Recognition of a DUF1871 family protein by an antibody Fv

A surface that mixes acidic, basic and nonpolar side chains with exposed backbone poses a problem of compensation: each polar group that a binder strips of water needs a new partner. The site studied here, on a DUF1871 family protein from Bdellovibrio sp., presented such a mixture on its helices and adjoining loops. All structures and binding outcomes described were predicted by computation, and none was measured in an assay.

Target sequence: MKANDEVKNILMNDWDPIGIKANAKAKAEYDQYALRIVGMLYNGTTLDKLVKYLDSVVTEDLGLPSNRNKSIEVSKKLLAINL

Starting Fv: VH: EVQLVQSGPELKKPGASVKVSCKASGYFFTIFAMNWVRQAPGQGLEWMGWINTRTGKPTYADDFKGRFVFSLDTSVSTAYLQISSLKAEDTAVYYCERRGPLNNWGQGTLVTVSS VL: DIQVTQSPSSLSASVGDRVTITCITSTDSEDTLNWYQQKPGKVPKLLISGAFLLEPGVPSRFSGSGSGTDFTLTISSLQPEDVATYYCLQKKNRPRTFGQGTKVEIK

Predicted structure:
């Protein structure tokens, strides 16, 4: 789907908290997050909910320090997608 | 396909130690954190803690600080739970569970502590 | 410590009945609550994440709602294969905490 591809691109190029965009073998690791985010976008999510989701992934799933400013930046790009 | 395959059942005496393994496949092991969950016979689920698979830093729930140790061998994509000074109340099924957008559970490892 | 209280602790219902299980957390858990199903002798299975997001392959008769401190899992039409113990998990606050479980049986 177009939206799914746009979300994958934003996650890989603008978010990528693990730094895997250059690793062809690892680039699919964000695909499940992209699918979840597409679902959130179609269900009318908000900036605040996306920011909380991305920051929770960074801290809970990936075990990285919180990066709220990056989560805001990326969430704004995600909300700008023409569904 | 993501799989978490745990080591087989263990029968131990009080005071012994046990080391449970959880071998991961189907993804890059160091991307996602690994949880450990306990379920005593006939009881509910207890979250024990997690380990950061990039740094090896464990975090334990309060009830599991002490005799419980999480560790890794990233060369074989394996997480470990070691329990020292085993007590009868340590008898339980121990699960590894991968953090991620989809949860994946190991099949569980029964540890039985009996005189 | 964060308390997570499920109700009821057990229930018995007929096939086709609407079943509701509630989970109340002692602190605001926002949208971070998960629901798990554990059938007898099986490993737990994630049904619902983020309070309301149905996981892939889970039947549409399952739904979740709520936010903050009050959360609900609903089975719109109970089926024989839904016999299981259901657990909620709050994830916002450390430590992550499971509810005590709700055992669902068929009359």
């Amino acid at each position: 789907m177009k939206a799914n591809d746009e979300v994958k691109n934003i996650l890989m190029n603008d978010w990528d908290p693990i730094g895997i965009k250059a690793n062809a073998k690892a680039k699919a690791e964000y695909d499940q997050y992209a699918l979840r985010i597409v679902g959130m976008l179609y269900n009318g999510t908000t900036l605040d909910k996306l920011v909380k989701y991305l920051d929770s992934v960074v801290t809970e799933d990936l075990g990285l320090p919180s990066n709220r400013n990056k989560s805001i930046e990326v969430s704004k790009k995600l909300l700008a997608i023409n569904l | 396909e993501v799989q978490l395959v745990q080591s087989g059942p263990e029968l131990k005496k009080p005071g012994a130690s046990v080391k449970v393994s959880c071998k991961a496949s189907g993804y890059f092991f160091t991307i996602f954190a690994m949880n450990w969950v306990r379920q005593a016979p006939g009881q509910g689920l207890e979250w024990m803690g997690w380990i950061n698979t990039r740094t090896g830093k464990p975090t334990y729930a309060d009830d599991f600080k002490g005799r419980f140790v999480f560790s890794l061998d990233t060369s074989v994509s394996t997480a470990y739970l070691q329990i020292s000074s085993l007590k009868a109340e340590d008898t339980a099924v121990y699960y590894c569970e991968r953090r991620g957008p989809l949860n994946n559970w190991g099949q569980g490892t029964l540890v039985t502590v009996s005189s | 410590d964060i308390q997570v209280t499920q109700s009821p602790s057990s229930l018995s219902a007929s096939v086709g009945d609407r079943v509701t299980i509630t989970c109340i957390t002692s602190t605001d858990s926002e949208d971070t609550l998960n629901w798990y199903q554990q059938k007898p002798g099986k490993v737990p299975k994630l049904l619902i994440s983020g309070a309301f997001l149905l996981e892939p392959g889970v039947p549409s008769r399952f739904s979740g709602s709520g936010s903050g401190t009050d959360f609900t899992l609903t089975i719109s039409s109970l089926q024989p294969e839904d016999v299981a113990t259901y657990y909620c998990l709050q994830k916002k606050n450390r430590p992550r905490t499971f509810g005590q479980g709700t055992k669902v049986e068929i009359k």

Residues marked HC or LC belong to the antibody's heavy or light chain, and unmarked ones to the target. Numbering is sequential along each chain. Each trial was compared with the parent sequence, the best design up to that point.

1. LC Thr32Asn replaced a CDR-L1 threonine that had no stable contact with the target. Predicted binding was essentially unchanged. The asparagine found no partner either, and the parent sequence was retained.

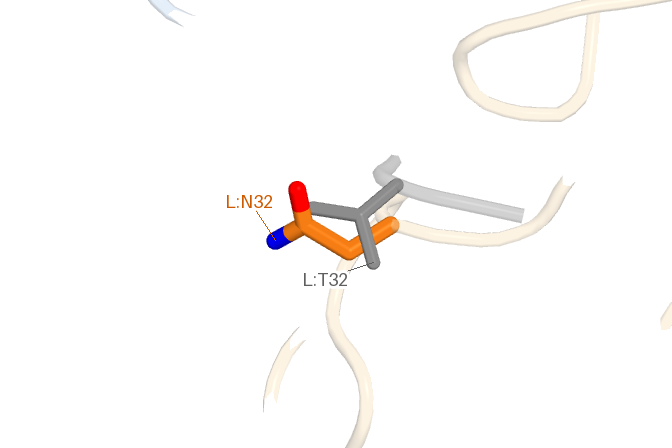
LC Thr32Asn, with the old side chain gray and the new one orange; target residues, blue in other close-ups, were too distant to draw. Throughout, dashed lines are the polar contacts of just the one model drawn; the text follows the consensus of the predictions, so the two can differ.

2. HC Arg54Lys + HC Leu102Met changed a CDR-H2 arginine hydrogen-bonded to the Leu62 backbone and a CDR-H3 leucine resting against Gln32. The pair was predicted to weaken binding and was dropped. Methionine still met Gln32, but lysine made no lasting contact, and the backbone hydrogen bond from HC Phe28 to Glu29 disappeared. Lysine's shorter reach was a plausible cause, although the two changes were not separated.

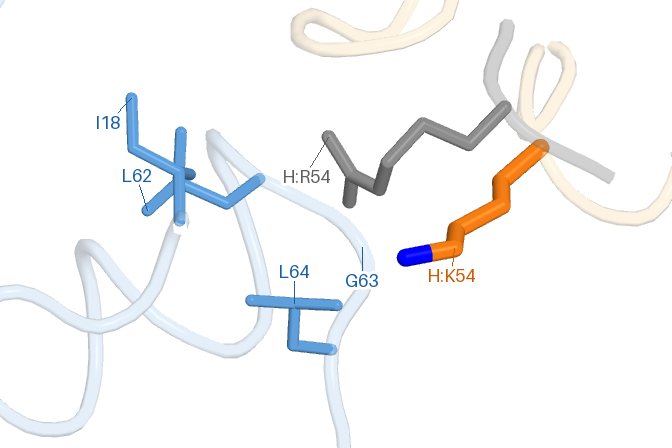
HC Arg54Lys beside target Ile18, Leu62, Gly63 and Leu64.

3. HC Gly100Leu added a side chain where CDR-H3 only grazed Tyr33 and Asp61. It was predicted to weaken binding severely, and glycine stayed. The complex could no longer be modelled reliably. Leucine may have been too bulky, or the loop may have needed a backbone conformation most accessible to glycine.

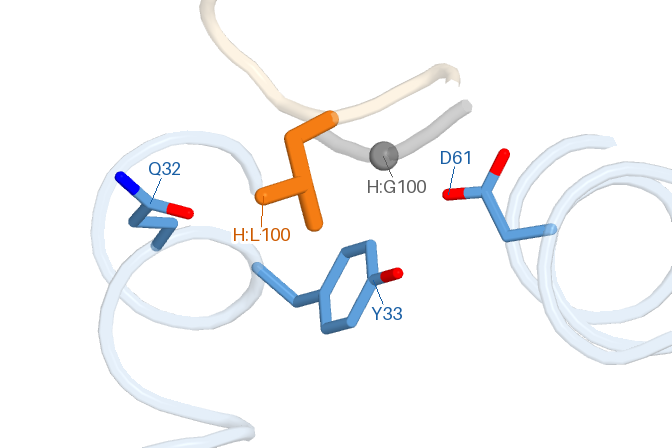
HC Gly100Leu with target Gln32, Tyr33 and Asp61.

4. HC Trp50Ser + LC Arg96Lys altered a CDR-H2 ring lying against Gly63 and a CDR-L3 arginine paired with Glu60. The predicted effect was neutral, and neither change was kept. Serine lost the Gly63 contact, lysine preserved the salt bridge, and the HC Gly100 backbone gained a hydrogen bond to Asp61. Loss and gain may have offset each other.

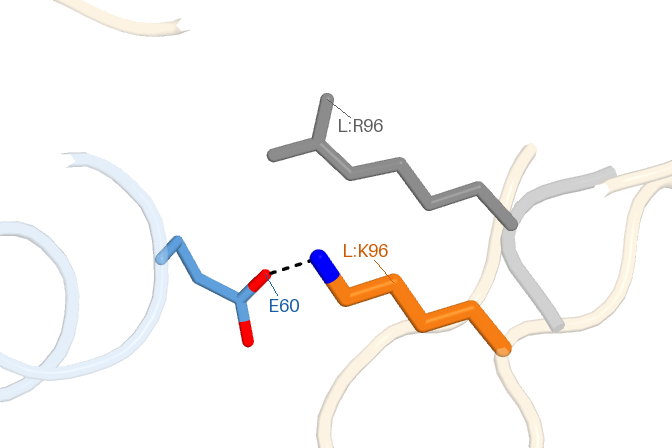
LC Arg96Lys with target Glu60.

5. HC Phe28Met changed a CDR-H1 residue that touched Lys25 and Ala26 and bonded through its backbone to Glu29. Binding was predicted to stay about the same, so phenylalanine remained. Methionine kept the Ala26 contact and the backbone bond, suggesting that an aromatic ring was dispensable here.

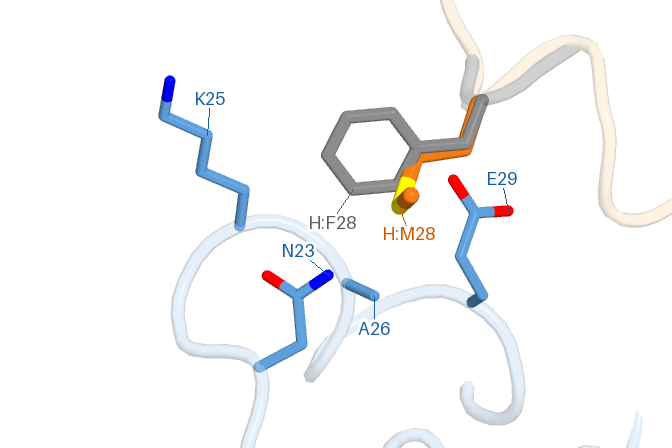
HC Phe28Met near target Asn23, Lys25, Ala26 and Glu29.

6. HC Arg54Tyr replaced the arginine bonded to the Leu62 backbone. A large weakening of binding was predicted, and the change was discarded. No dependable bound structure emerged. A rigid, neutral ring was probably a poor substitute for a flexible, charged hydrogen-bond donor.

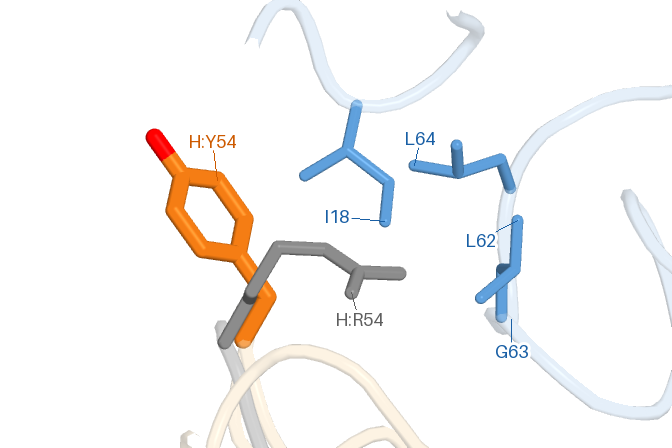
HC Arg54Tyr beside target Ile18, Leu62, Gly63 and Leu64.

7. HC Ile31Val + HC Arg99Pro changed a CDR-H1 isoleucine touching Glu29 and a CDR-H3 arginine that lay against Glu60 and Asp61, holding Glu60 by a salt bridge and a hydrogen bond to its backbone. Together they were predicted to strengthen binding, and both entered the parent sequence. Valine met Ile18, while proline retained only the Asp61 contact. The contacts alone did not explain the gain. Proline may have stiffened the loop, or valine may have fitted better, but neither was tested alone.

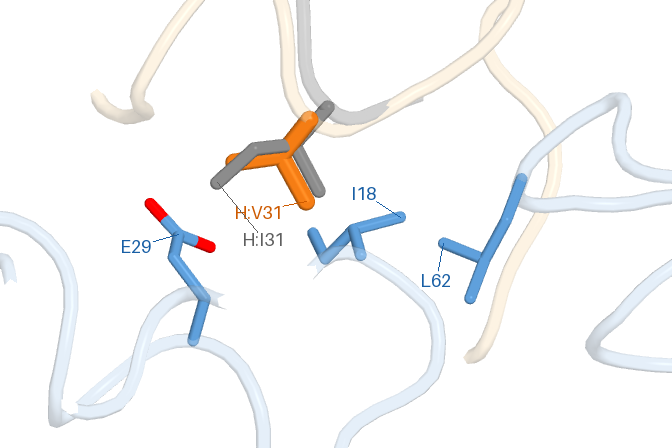
HC Ile31Val with target Ile18, Glu29 and Leu62.

8. LC Arg94Gln removed a CDR-L3 charge that had no regular partner on the target. It left predicted binding much as before and was not adopted. Glutamine was equally unengaged, which probably explained the indifference, although nearby LC Arg96 settled against Glu60.

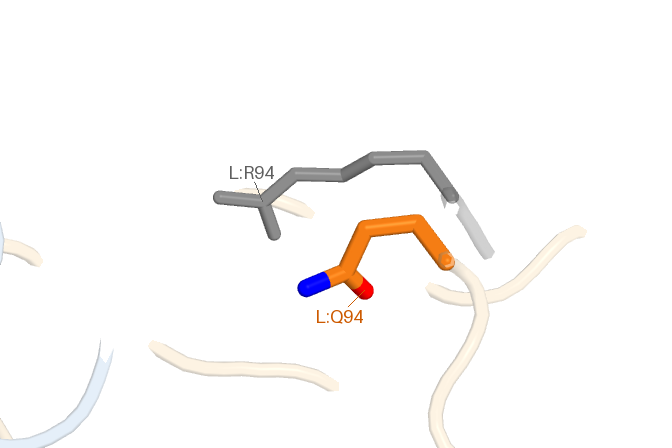
LC Arg94Gln, with no target residue near enough to draw.

9. LC Thr32Asn was tried in the current parent sequence, where the threonine still lacked a stable contact. This time it was predicted to strengthen binding, and it was carried forward. The asparagine formed a hydrogen bond to Ser56 that had been absent in trial 1. The intervening HC changes had perhaps shifted the Fv enough to bring the amide within reach of the serine.

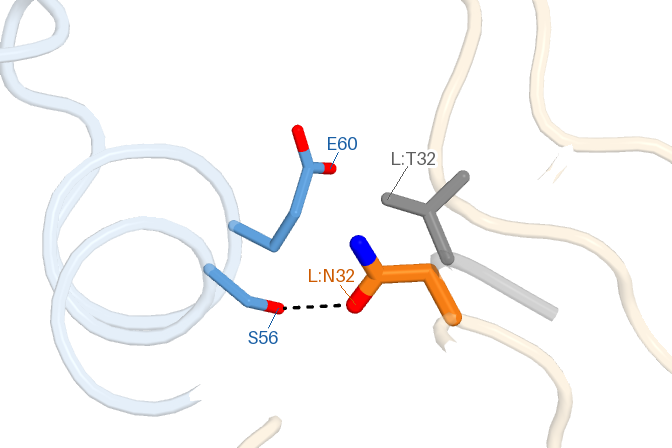
LC Thr32Asn with target Ser56 and Glu60.

10. LC Arg94Gln now replaced an arginine that bonded to the Thr59 backbone and formed a salt bridge with Glu60. No appreciable shift in binding was predicted, and arginine stayed. Glutamine made no persistent contact, and both the LC Asn32 bond to Ser56 and an LC Leu53 contact with Met40 were lost. A new salt bridge from LC Glu30 to Arg68 may have compensated, although LC Lys92 also approached that like-charged arginine.

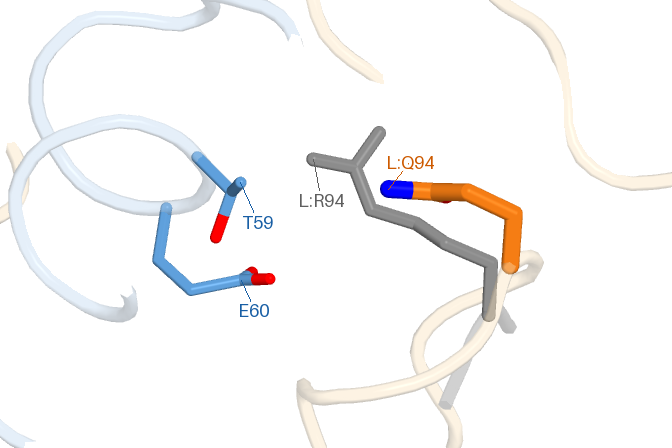
LC Arg94Gln with target Thr59 and Glu60.

11. LC Arg94Lys exchanged the same partner of Thr59 and Glu60 for another cation. Predicted binding held level, leaving the parent sequence in place. Lysine kept the salt bridge but not the backbone bond, and HC Trp50 came against Glu60. With trial 10, this suggested that the arginine's contacts were replaceable.

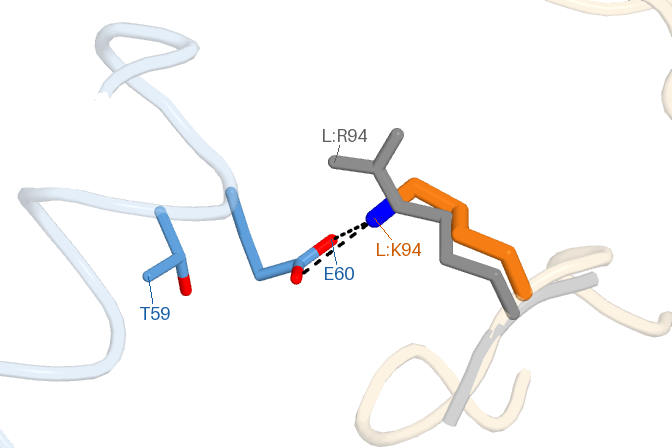
LC Arg94Lys with target Thr59 and Glu60.

12. HC Arg54Leu changed an arginine that, in this parent sequence, only brushed Ile18 and Leu64. The change was predicted to weaken binding and was set aside. Leucine found no stable contact, and LC Leu53 parted from Met40. The arginine's faint contacts hardly explained the penalty, but its charge may have complemented the acidic surface nearby.

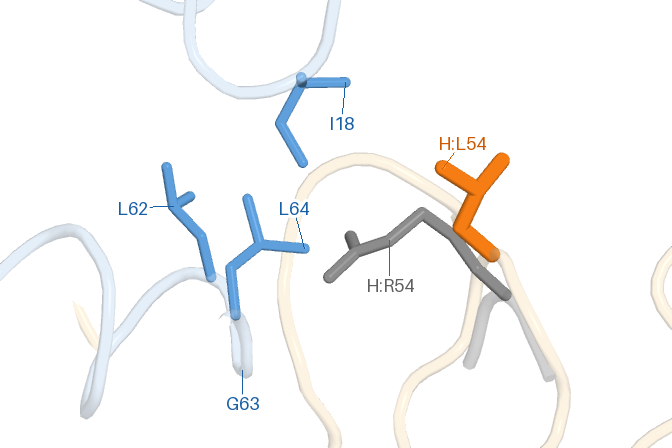
HC Arg54Leu beside target Ile18, Leu62, Gly63 and Leu64.

13. HC Ala33Lys lengthened a CDR-H1 residue whose contact was a backbone-to-backbone hydrogen bond with Asp61. Stronger binding was predicted, and lysine joined the parent sequence. It preserved that bond, lay along Glu60, formed a salt bridge with it, and donated hydrogen bonds to the backbone of Thr59 and Glu60. Elsewhere, HC Arg54 gained contact with Leu64 and LC Leu53 lost Met40. The likely benefit came from an ammonium group able to satisfy both a carboxylate and neighbouring carbonyls.

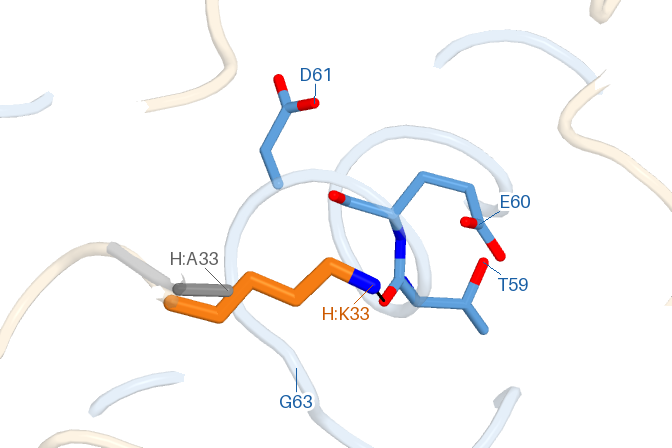
HC Ala33Lys with target Thr59, Glu60, Asp61 and Gly63.

14. HC Arg54Leu was repeated with the arginine now bonded to the Leu62 backbone and resting on Leu64. Again it was predicted to weaken binding and was not kept. Leucine made neither contact, and a new one between HC Phe28 and Lys25 apparently did not compensate. A hydrocarbon side chain could offer the backbone no hydrogen bond, a probable part of the cost.

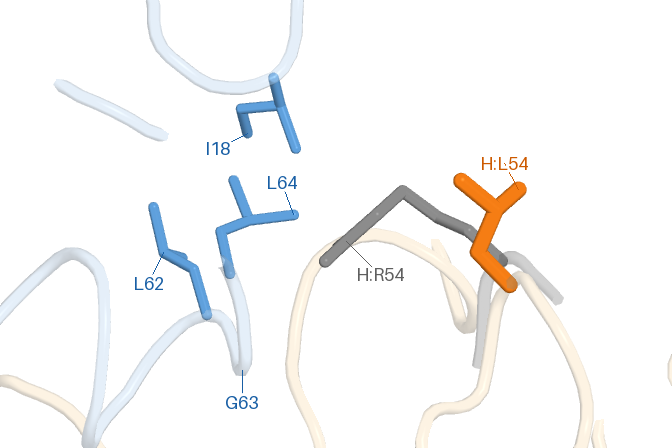
HC Arg54Leu with target Ile18, Leu62, Gly63 and Leu64.

15. HC Leu102Asn put a polar residue in place of the leucine against Gln32. The change made little difference to predicted binding, and leucine remained. Asparagine only skimmed Gln32, and HC Lys33 lost its bond to the Glu60 backbone. The leucine's packing therefore seemed to contribute little.

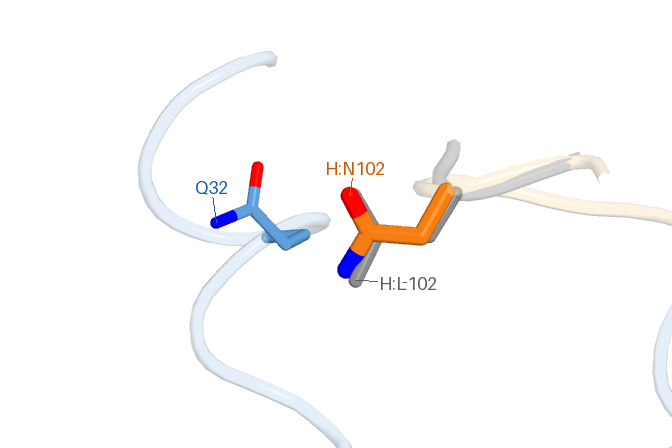
HC Leu102Asn with target Gln32.

16. HC Asn52Thr changed a CDR-H2 asparagine then in marginal contact with Gly63. Binding was predicted to weaken, so the parent sequence stood. Threonine pressed against Gly63 and bonded to its backbone, but HC Trp50 lost Gly63, and HC Arg54 lost both Leu62 and Leu64. The branched side chain appeared to have gained its contacts at its neighbours' expense.

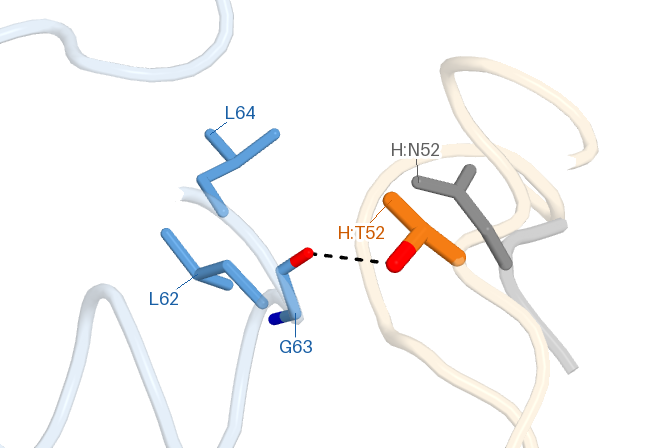
HC Asn52Thr with target Leu62, Gly63 and Leu64.

17. HC Phe32Asp replaced a CDR-H1 ring nestled against Tyr33, Asp61 and Leu62. It was predicted to weaken binding greatly and was rejected. Aspartate kept only Leu62, although HC Lys33 gained packing with Asp61, HC Pro101 met Arg36, and HC Arg98 paired with Glu29. Losing aromatic packing while placing a negative charge near Asp61 probably outweighed those additions.

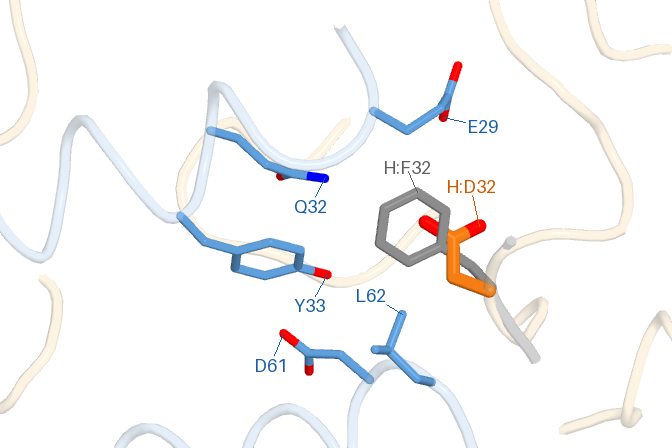
HC Phe32Asp among target Glu29, Gln32, Tyr33, Asp61 and Leu62.

The best design was that of trial 13, carrying HC Ile31Val + HC Ala33Lys + HC Arg99Pro + LC Thr32Asn. It was predicted to bind far more strongly than the starting Fv, and its interface was modelled with confidence.

Final Fv: VH: EVQLVQSGPELKKPGASVKVSCKASGYFFTVFKMNWVRQAPGQGLEWMGWINTRTGKPTYADDFKGRFVFSLDTSVSTAYLQISSLKAEDTAVYYCERPGPLNNWGQGTLVTVSS VL: DIQVTQSPSSLSASVGDRVTITCITSTDSEDNLNWYQQKPGKVPKLLISGAFLLEPGVPSRFSGSGSGTDFTLTISSLQPEDVATYYCLQKKNRPRTFGQGTKVEIK

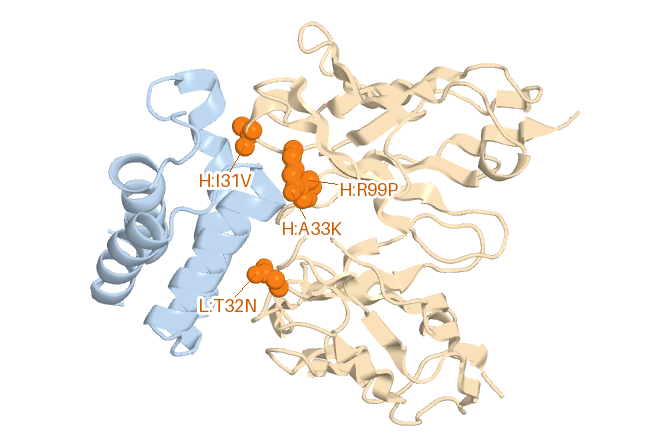
The final complex, with the target pale blue, the Fv pale orange and side chains that differ from the start as orange spheres.

The predictions favored an interface centred on the target segment from Thr59 to Leu64. They preferred lysine at HC 33 for Glu60 and the adjacent carbonyls, a phenyl ring at HC 32 against Tyr33 and Leu62, and arginine at HC 54 for the Leu62 backbone. Valine at HC 31 and proline at HC 99 were favored as a pair, and in their presence so was an amide at LC 32 that reached Ser56. HC 28, HC 102 and LC 94 tolerated substitution, as did HC 50 and LC 96 when changed together.

The predictions disfavored leucine's bulk at HC 100, an acid at HC 32, threonine at HC 52, and every variant lacking HC Arg54. Added contacts did not improve predicted binding when they came at the cost of those at HC 32 or HC 54, and a change that was neutral in one parent sequence could become useful in another.